Scientist: The target is a DUF6265 domain-containing protein from Flavobacterium.

Target sequence: MKKTLTYLTTCILISVMSCKEAHDSKLPPMEITAKKYDAVENANWLIGRWENNSAEGNFSEFWTKANDSTFQGESYFVIEKDTVFGEKVALMQRGTDFIYEARVAKQNDEKPVPFKLTSSSEKEMVWENPSHDYPNKIVYNKVGNDSLVANIFGIKDGKEKSETFKMKKVQ

Starting minibinder: NDMTPEEMFTEAGYQKMKRRLLRYIARVRQQIKESSDKKELAKLRKRLKIYLRILKLVYWRIRLAQQ

The two are predicted to dock like this:
């Protein structure tokens, strides 16, 4: 296992995209409560505040549930008292897909394709974007009751790369 | 809070973040110049690599905002 990355790198790789597509709310009501939102239910453990304090800075990530099909996240990297990077992220159902998407306060017209959820369970979510070399795969793992491990994969400069980010829940 | 959400995630907000980060990068580079301790140098070089990666994201967001 390589541990060559900080939370900084996780934030960096995830924030390549933004999109303003609305979620699909046309699903039948009864089936919505049963199984149609399994991916959304599997994301509920993200709700809360996650942090990693390191010598390089403080990474924080905060997730809330905006509605039945959408989560909103904010992440920040702070050095001493200065925010030097931040982003808004949405997890949202779009038709039958669950999309990880970074948000800009004002959208631009050329938004890249977001990462699509390709696998989901109570402890793991996998998002992929095969049109990118790096990253092209993001894996969030719930570890125990209080830890989030993000693994980022892809091809960079012709070589396979992976990075691991650990965070602990604080709220 | 040093920026509002409305300010932060615009081109102007990312330009401010860029300026801040460049100052921290310059400080780390100066610390590397001043150090002769190999263990300290390894930590400083790791820090510099991380900050340069964030800077790439900041530049990427600025470019997205300009399109």
């Amino acid at each position: 296992m390589k541990k060559t990355l900080t939370y900084l790198t996780t934030c960096i790789l995830i924030s390549v995209m933004s999109c303003k597509e609305a979620h699909d709310s046309k699903l039948p009501p009864m089936e919505i409560t049963a199984k149609k939102y399994d991916a959304v239910e599997n994301a509920n453990w993200l709700i809360g505040r996650w942090e990693n304090n390191s010598a390089e800075g403080n990474f924080s990530e905060f997730w809330t549930k905006a509605n039945d099909s959408t989560f909103q996240g904010e992440s920040y990297f702070v050095i001493e008292k200065d925010t030097v990077f931040g982003e808004k992220v949405a997890l949202m159902q779009r038709g039958t897909d669950f999309i990880y998407e970074a948000r800009v306060a004002k959208q631009n017209d050329e938004k890249p394709v977001p990462f699509k959820l390709t696998s989901s369970s109570e402890k793991e979510m996998v998002w992929e974007n095969p049109s990118h070399d790096y990253p092209n795969k993001i894996v969030y793992n719930k570890v125990g009751n209080d830890s989030l491990v993000a693994n980022i994969f892809g091809i960079k400069d012709g070589k396979e790369k992976s990075e691991t980010f650990k965070m602990k829940k604080v709220q | 809070n040093d920026m509002t959400p409305e300010e932060m995630f615009t081109e102007a907000g990312y330009q401010k973040m860029k300026r801040r980060l460049l100052r921290y990068i310059a400080r780390v580079r100066q610390q590397i110049k001043e150090s002769s301790d190999k263990k300290e140098l390894a930590k400083l070089r790791k820090r510099l690599k991380i900050y340069l990666r964030i800077l790439k994201l900041v530049y990427w967001r600025i470019r997205l905002a300009q399109q």

Colleague: All structures and outcomes here are computed predictions about the interface, not measurements.

Scientist: What does mutating Leu57 to Ile, in the binder's second helix, do?

Colleague: Computed binding stays about the same, so the starting design remains the parent. Either side chain lies against target Phe85, and in a shifted pose Ile also reaches target Ile12 and Leu13.

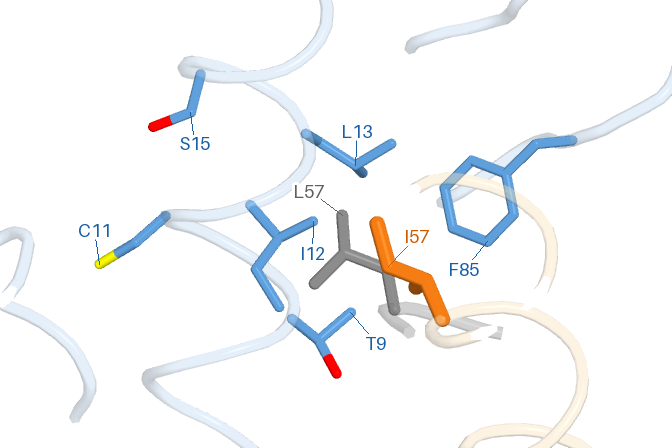
Leu57 to Ile, with the old side chain gray, the new one orange, and target residues including Ile12, Leu13 and Phe85 blue. Here and below, any dashes link polar atoms that lie close in one sampled model; the description keeps to bonds found in a majority of the models.

Scientist: And Phe9 to Arg, Tyr51 to Asn and Val58 to Met together?

Colleague: They are predicted to destabilize the complex greatly, and the binder cannot be placed reliably. In the parent, loop residue Phe9 rests on target Tyr76 and Gly86 through Lys88, while Tyr51 covers target Phe77 and Ile79. Losing those rings may be the cause.

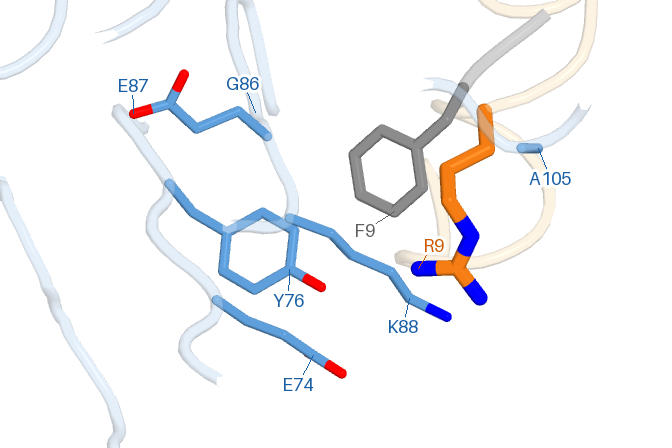
Phe9 to Arg, overlaid on the parent's pose, with target Tyr76, Glu87 and Lys88.

Scientist: What about Met17 to Phe, in the first helix?

Colleague: The modelled interaction hardly changes. The pose shifts, and the ring takes over methionine's contacts with target Val84 and Phe85, adding Thr83 and Gly86 on that strand.

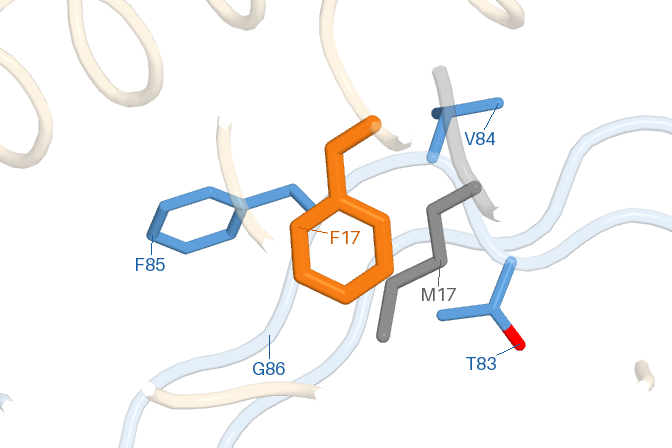
Met17 to Phe, with target Thr83 through Gly86.

Scientist: Arg20 to Leu, Arg27 to Leu and Arg47 to Gln?

Colleague: Computed binding holds steady. The salt bridge to target Glu80 disappears, as do hydrogen bonds to the target backbone at Thr83 and Ala55, suggesting these arginines are dispensable.

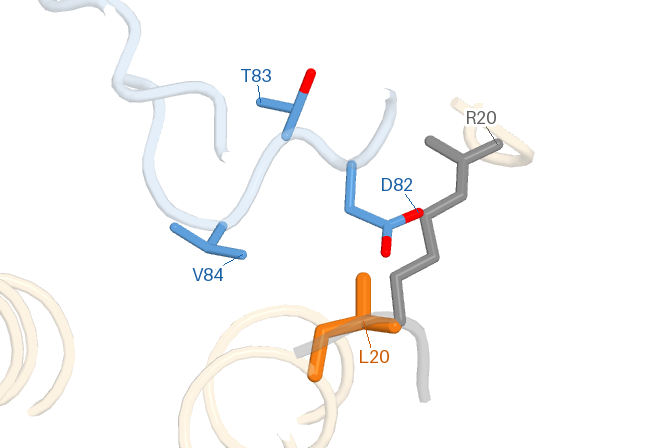
Arg20 to Leu, with target Asp82, Thr83 and Val84.

Scientist: How do Phe9 to Val, Leu21 to Gln and Trp60 to Tyr fare?

Colleague: Computed binding goes down sharply, leaving no trustworthy pose. Val may be too small to replace the ring, and Gln too polar for Leu21's place against target Val84. Binder Trp60 has no consistent contact to lose.

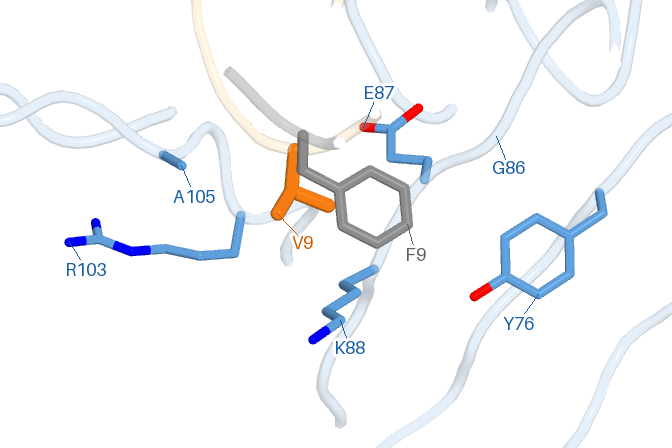
Phe9 to Val, with target Tyr76, Lys88 and Ala105.

Scientist: Val58 to Leu alone?

Colleague: Predicted stability is essentially unchanged. Both hydrophobic side chains meet target Phe85 from the second helix, so the extra carbon seems to add little.

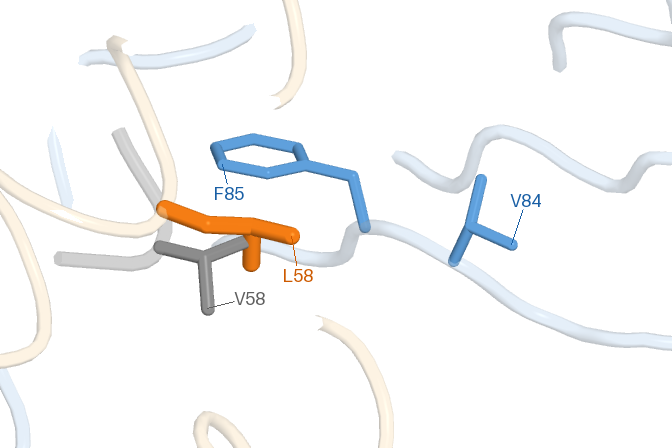
Val58 to Leu, with target Val84 and Phe85.

Scientist: Lys46 to Tyr, Arg53 to Tyr and Leu64 to Val, along that helix?

Colleague: The modelled interaction is about as strong as before. The pose moves and both tyrosines reach target Leu5, perhaps offsetting the lost salt bridge to target Glu163 and hydrogen bond to target Asn108.

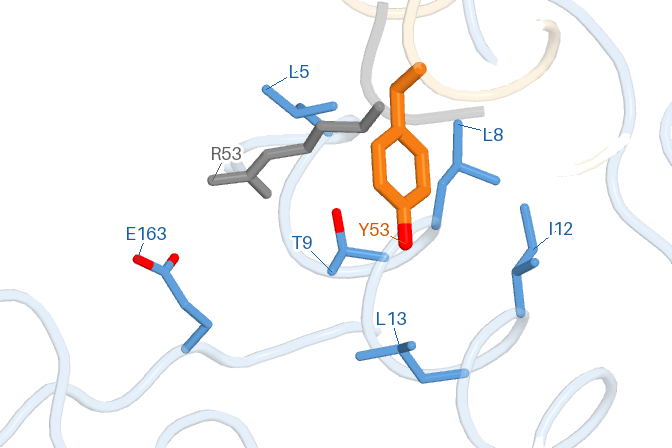
Arg53 to Tyr, with target Leu5, Thr9 and Glu163.

Scientist: What does Ile50 to Ala do?

Colleague: It is predicted to stabilize the complex, and this variant becomes the parent. Ala still touches target Glu56, but the binder resettles: its Arg53 hydrogen-bonds to the backbone of target Thr164, and its Ile54 reaches target Phe59. A smaller side chain may let the second helix sit better.

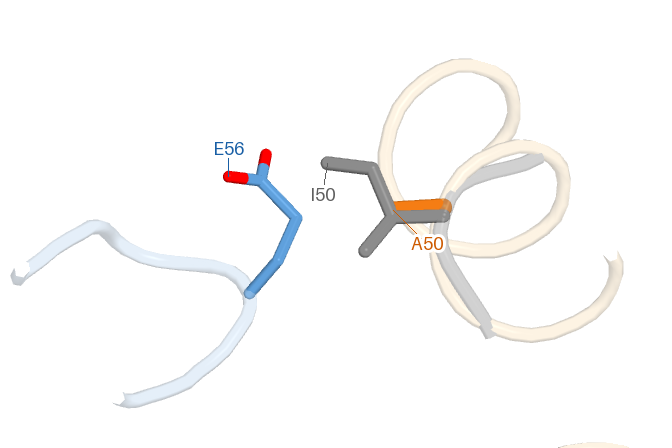
Ile50 to Ala beside target Glu56, with the old binder overlaid on the new pose.

Scientist: And Arg53 to Glu?

Colleague: That is predicted to weaken binding. The pose shifts, and Glu gives up arginine's contacts with target Glu163 and Thr164, only grazing target Thr9. Repulsion from Glu163 may contribute, though that could depend on the surrounding charges.

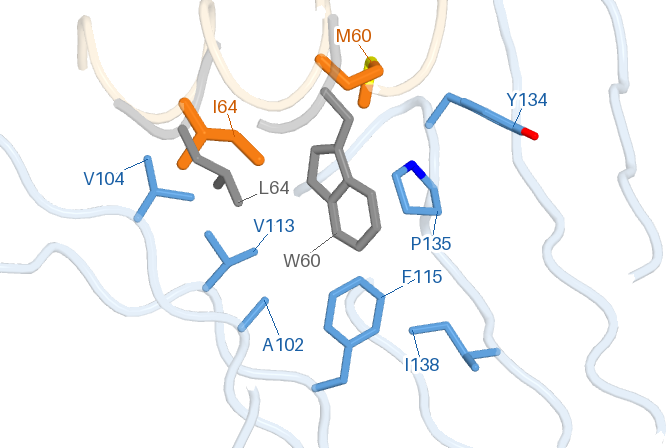
Leu64 to Ile and Trp60 to Met, with target Val104, Phe115 and Pro135.



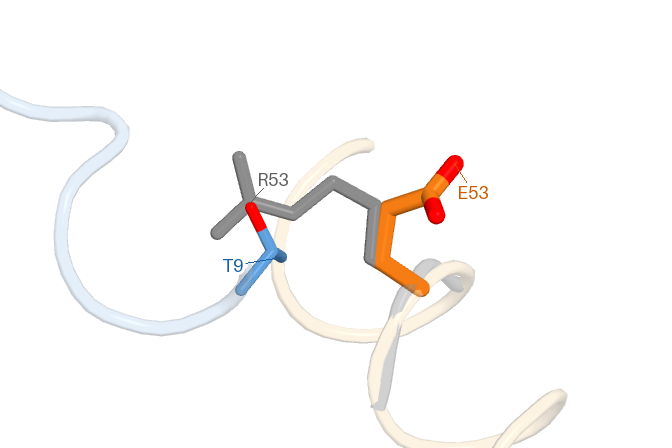
Arg53 to Glu beside target Thr9, with the old binder overlaid on the new pose.

Scientist: Just before that variant, from the same parent, come Tyr51 to Ile, Trp60 to Met and Leu64 to Ile. What do they do?

Colleague: The modelled interaction gets weaker. Ile51 keeps target Ile79 but loses target Phe77 and the hydrogen bond to Glu56's backbone. Met60 drops the contacts that Trp makes in this parent with target Phe115 and Pro135. Ile64 still meets target Val104, so the lost rings are the likelier cause.

Scientist: What about Met17 to Glu, Leu57 to Arg and Ala65 to Gly?

Colleague: Computed binding stays level. Arg57 remains against target Phe85 and forms a salt bridge with target Glu87. Glu17 hydrogen-bonds to the backbone of target Gly86 while binder Tyr14 loses that bond, so gains and losses may cancel.

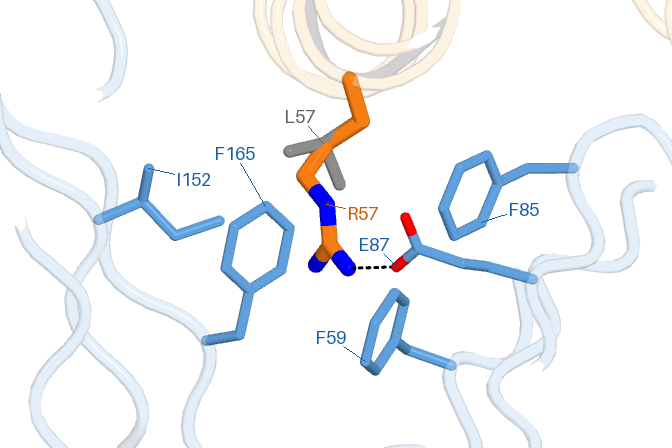
Leu57 to Arg, with target Phe85, Glu87 and Phe165.

Scientist: Phe9 to Ile, Arg27 to Glu and Leu57 to Phe?

Colleague: Together they are predicted to destabilize the complex. Ile9 keeps the backbone hydrogen bond to target Ala105 but loses target Tyr76. Glu27 puts a like charge beside target Glu80, and Phe57 loses target Phe59 and Phe165. Any of these could contribute.

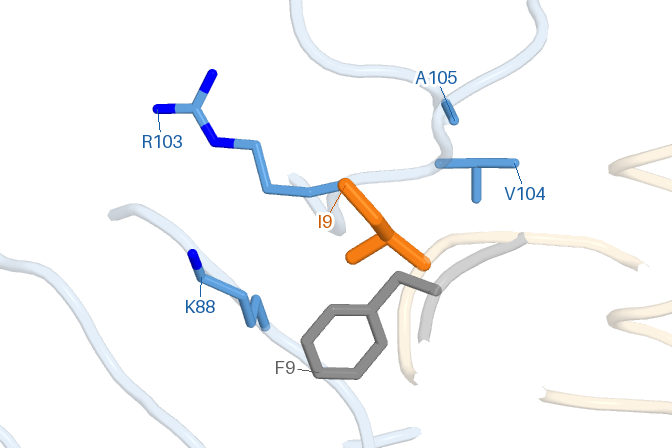
Phe9 to Ile near target Lys88, Arg103 and Ala105, with the old binder overlaid on the new pose.

Scientist: Asn1 to Tyr with Lys46 to Arg?

Colleague: There is no real change in computed binding. Both positions are peripheral: Tyr1 finds no lasting partner, and Arg46, like Lys, only brushes target Glu56.

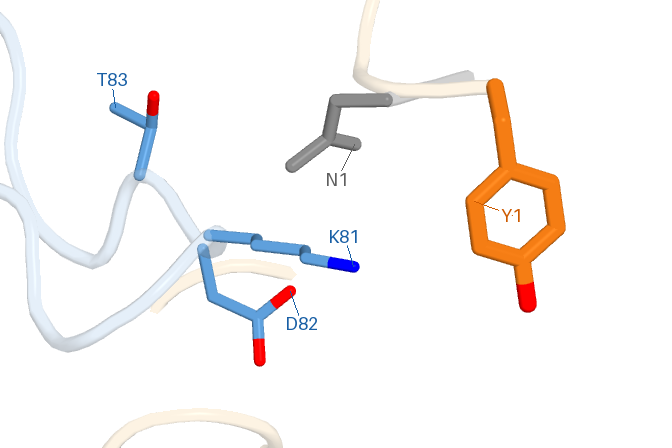
Asn1 to Tyr, with target Lys81, Asp82 and Thr83.

Scientist: How about Tyr24 to Met and Gln67 to Leu?

Colleague: The modelled interaction gets much weaker. From the first helix, Tyr24 lies against target Val84 and hydrogen-bonds to target Glu80, Asp82 and the Ile79 backbone. Met, lacking the ring and hydroxyl, merely touches Ile79. Binder position 67 makes little contact either way, which points to the tyrosine.

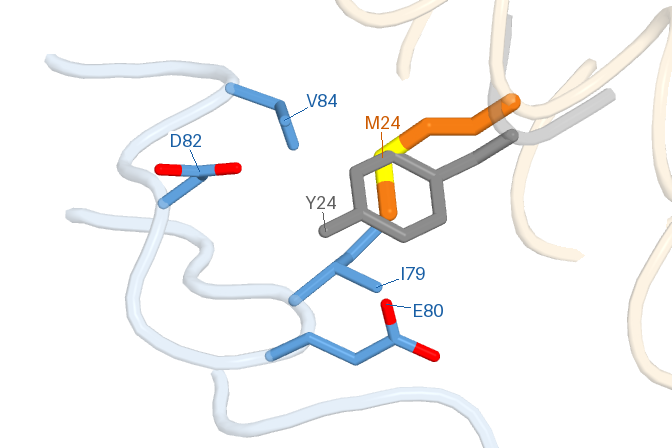
Tyr24 to Met, with target Ile79, Glu80, Asp82 and Val84.

Scientist: Phe9 to Trp and Leu21 to Gln?

Colleague: Computed binding goes down steeply. Trp retains most of phenylalanine's contacts, but Gln21 nearly leaves target Val84, and binder Tyr24 loses its hydrogen bond to target Ile79. The polar Gln, the bulkier ring or both could be responsible.

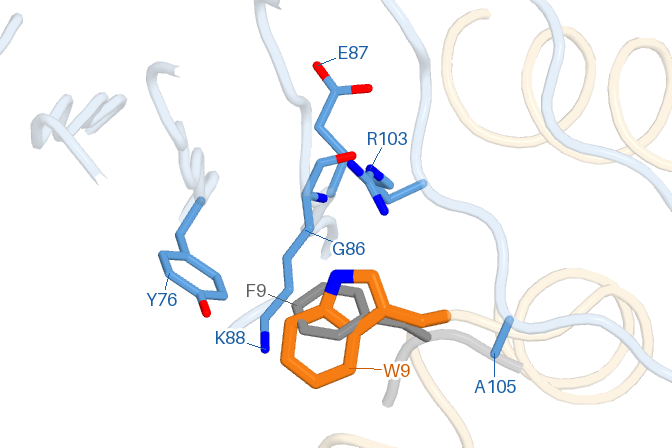
Phe9 to Trp, with target Tyr76, Glu87 and Lys88.

Scientist: Arg53 to Asp, Lys56 to Asp and Arg61 to His?

Colleague: This variant is predicted to strengthen binding and becomes the parent. Both aspartates form salt bridges with target Lys161, and Asp56 also pairs with target Lys156, which may outweigh Asp53's closeness to the acidic target Glu163. His61 replaces a salt bridge to target Glu87 with a hydrogen bond and touches target Phe85.

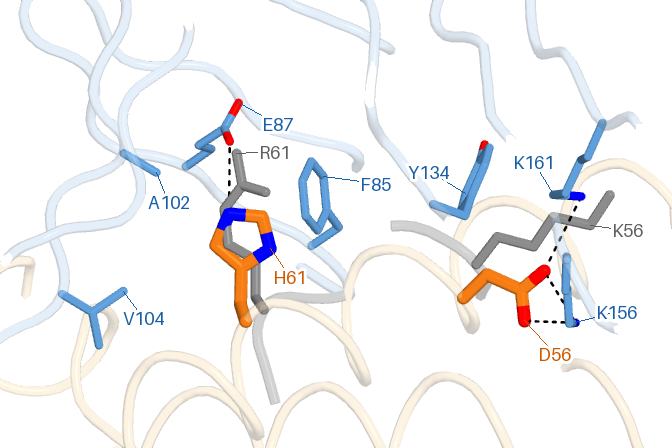
Arg61 to His and Lys56 to Asp, with target Phe85, Glu87, Lys156 and Lys161.

Scientist: And Asp53 to Asn with Trp60 to Tyr?

Colleague: Computed binding goes up, and both mutations are carried forward. Neutral Asn53 hydrogen-bonds to target Lys161 and Glu163, plausibly relieving repulsion. Tyr60 leaves target Ala102 and Phe115, keeps Pro135 and hydrogen-bonds to His132. The binder's C-terminal end also gains hydrogen bonds to target Lys106 through Asn108. Neither mutation can be credited alone.

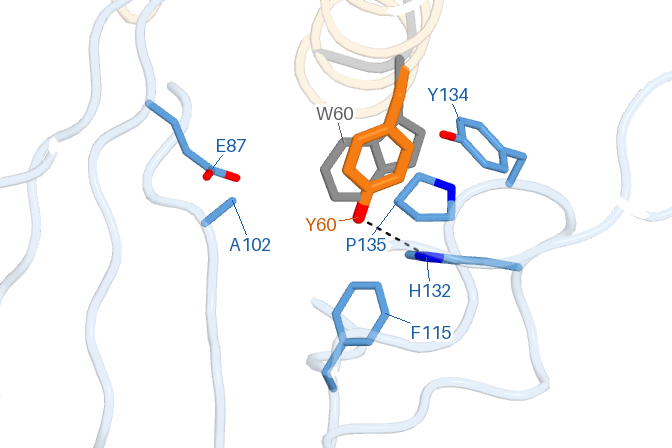
Trp60 to Tyr, with target Phe115, His132 and Pro135.

Scientist: Met8 to Leu, Ala50 to Gly and Ile54 to Tyr?

Colleague: Predicted stability is much the same, so the parent stays. Leu8 still meets target Tyr76, and Tyr54 covers target Phe77, Phe85 and Phe165 as Ile does. Gly50 loses touch with target Glu56, while binder Arg47 gains a salt bridge to it.

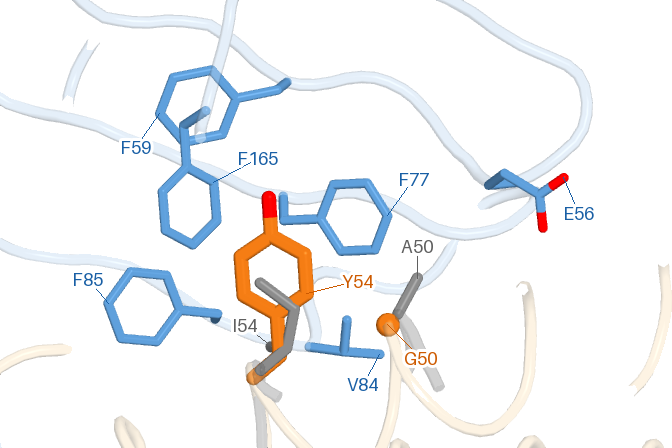
Ile54 to Tyr and Ala50 to Gly, with target Glu56, Phe77, Phe85 and Phe165.

Scientist: Which design is best overall?

Colleague: The one carrying Ala50, Asn53, Asp56, Tyr60 and His61, whose modelled interaction is far stronger than the starting design's: NDMTPEEMFTEAGYQKMKRRLLRYIARVRQQIKESSDKKELAKLRKRLKAYLNILDLVYYHIRLAQQ

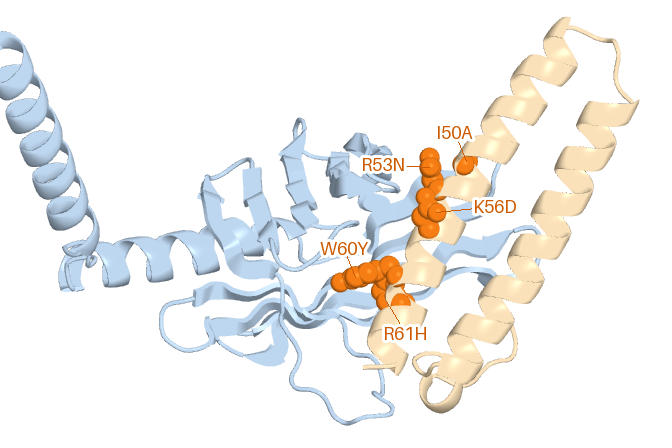
The final complex, with the target pale blue, the binder pale orange and side chains that differ from the start as orange spheres.

Scientist: So what does this target want from a binder?

Colleague: The predictions favor hydrophobic cover for its strands: binder Phe9 on target Tyr76, Leu21 on target Val84, and binder positions 54, 57 and 58 around target Phe85. Binder Tyr24 and Tyr51 combine ring contacts with hydrogen bonds. Every variant replacing Phe9, Leu21, Tyr24 or Tyr51 lowers computed binding, so these look worth keeping, although none is changed alone.

Along the second helix, the predictions favor a small residue at 50, a neutral hydrogen-bonding one at 53, an acid at 56 facing the target's lysines, and polar rings at 60 and 61, with only position 50's benefit isolated. They argue against Glu at 53 on its own, and suggest avoiding a polar residue at 21 or non-aromatic ones at 9, 24 and 51.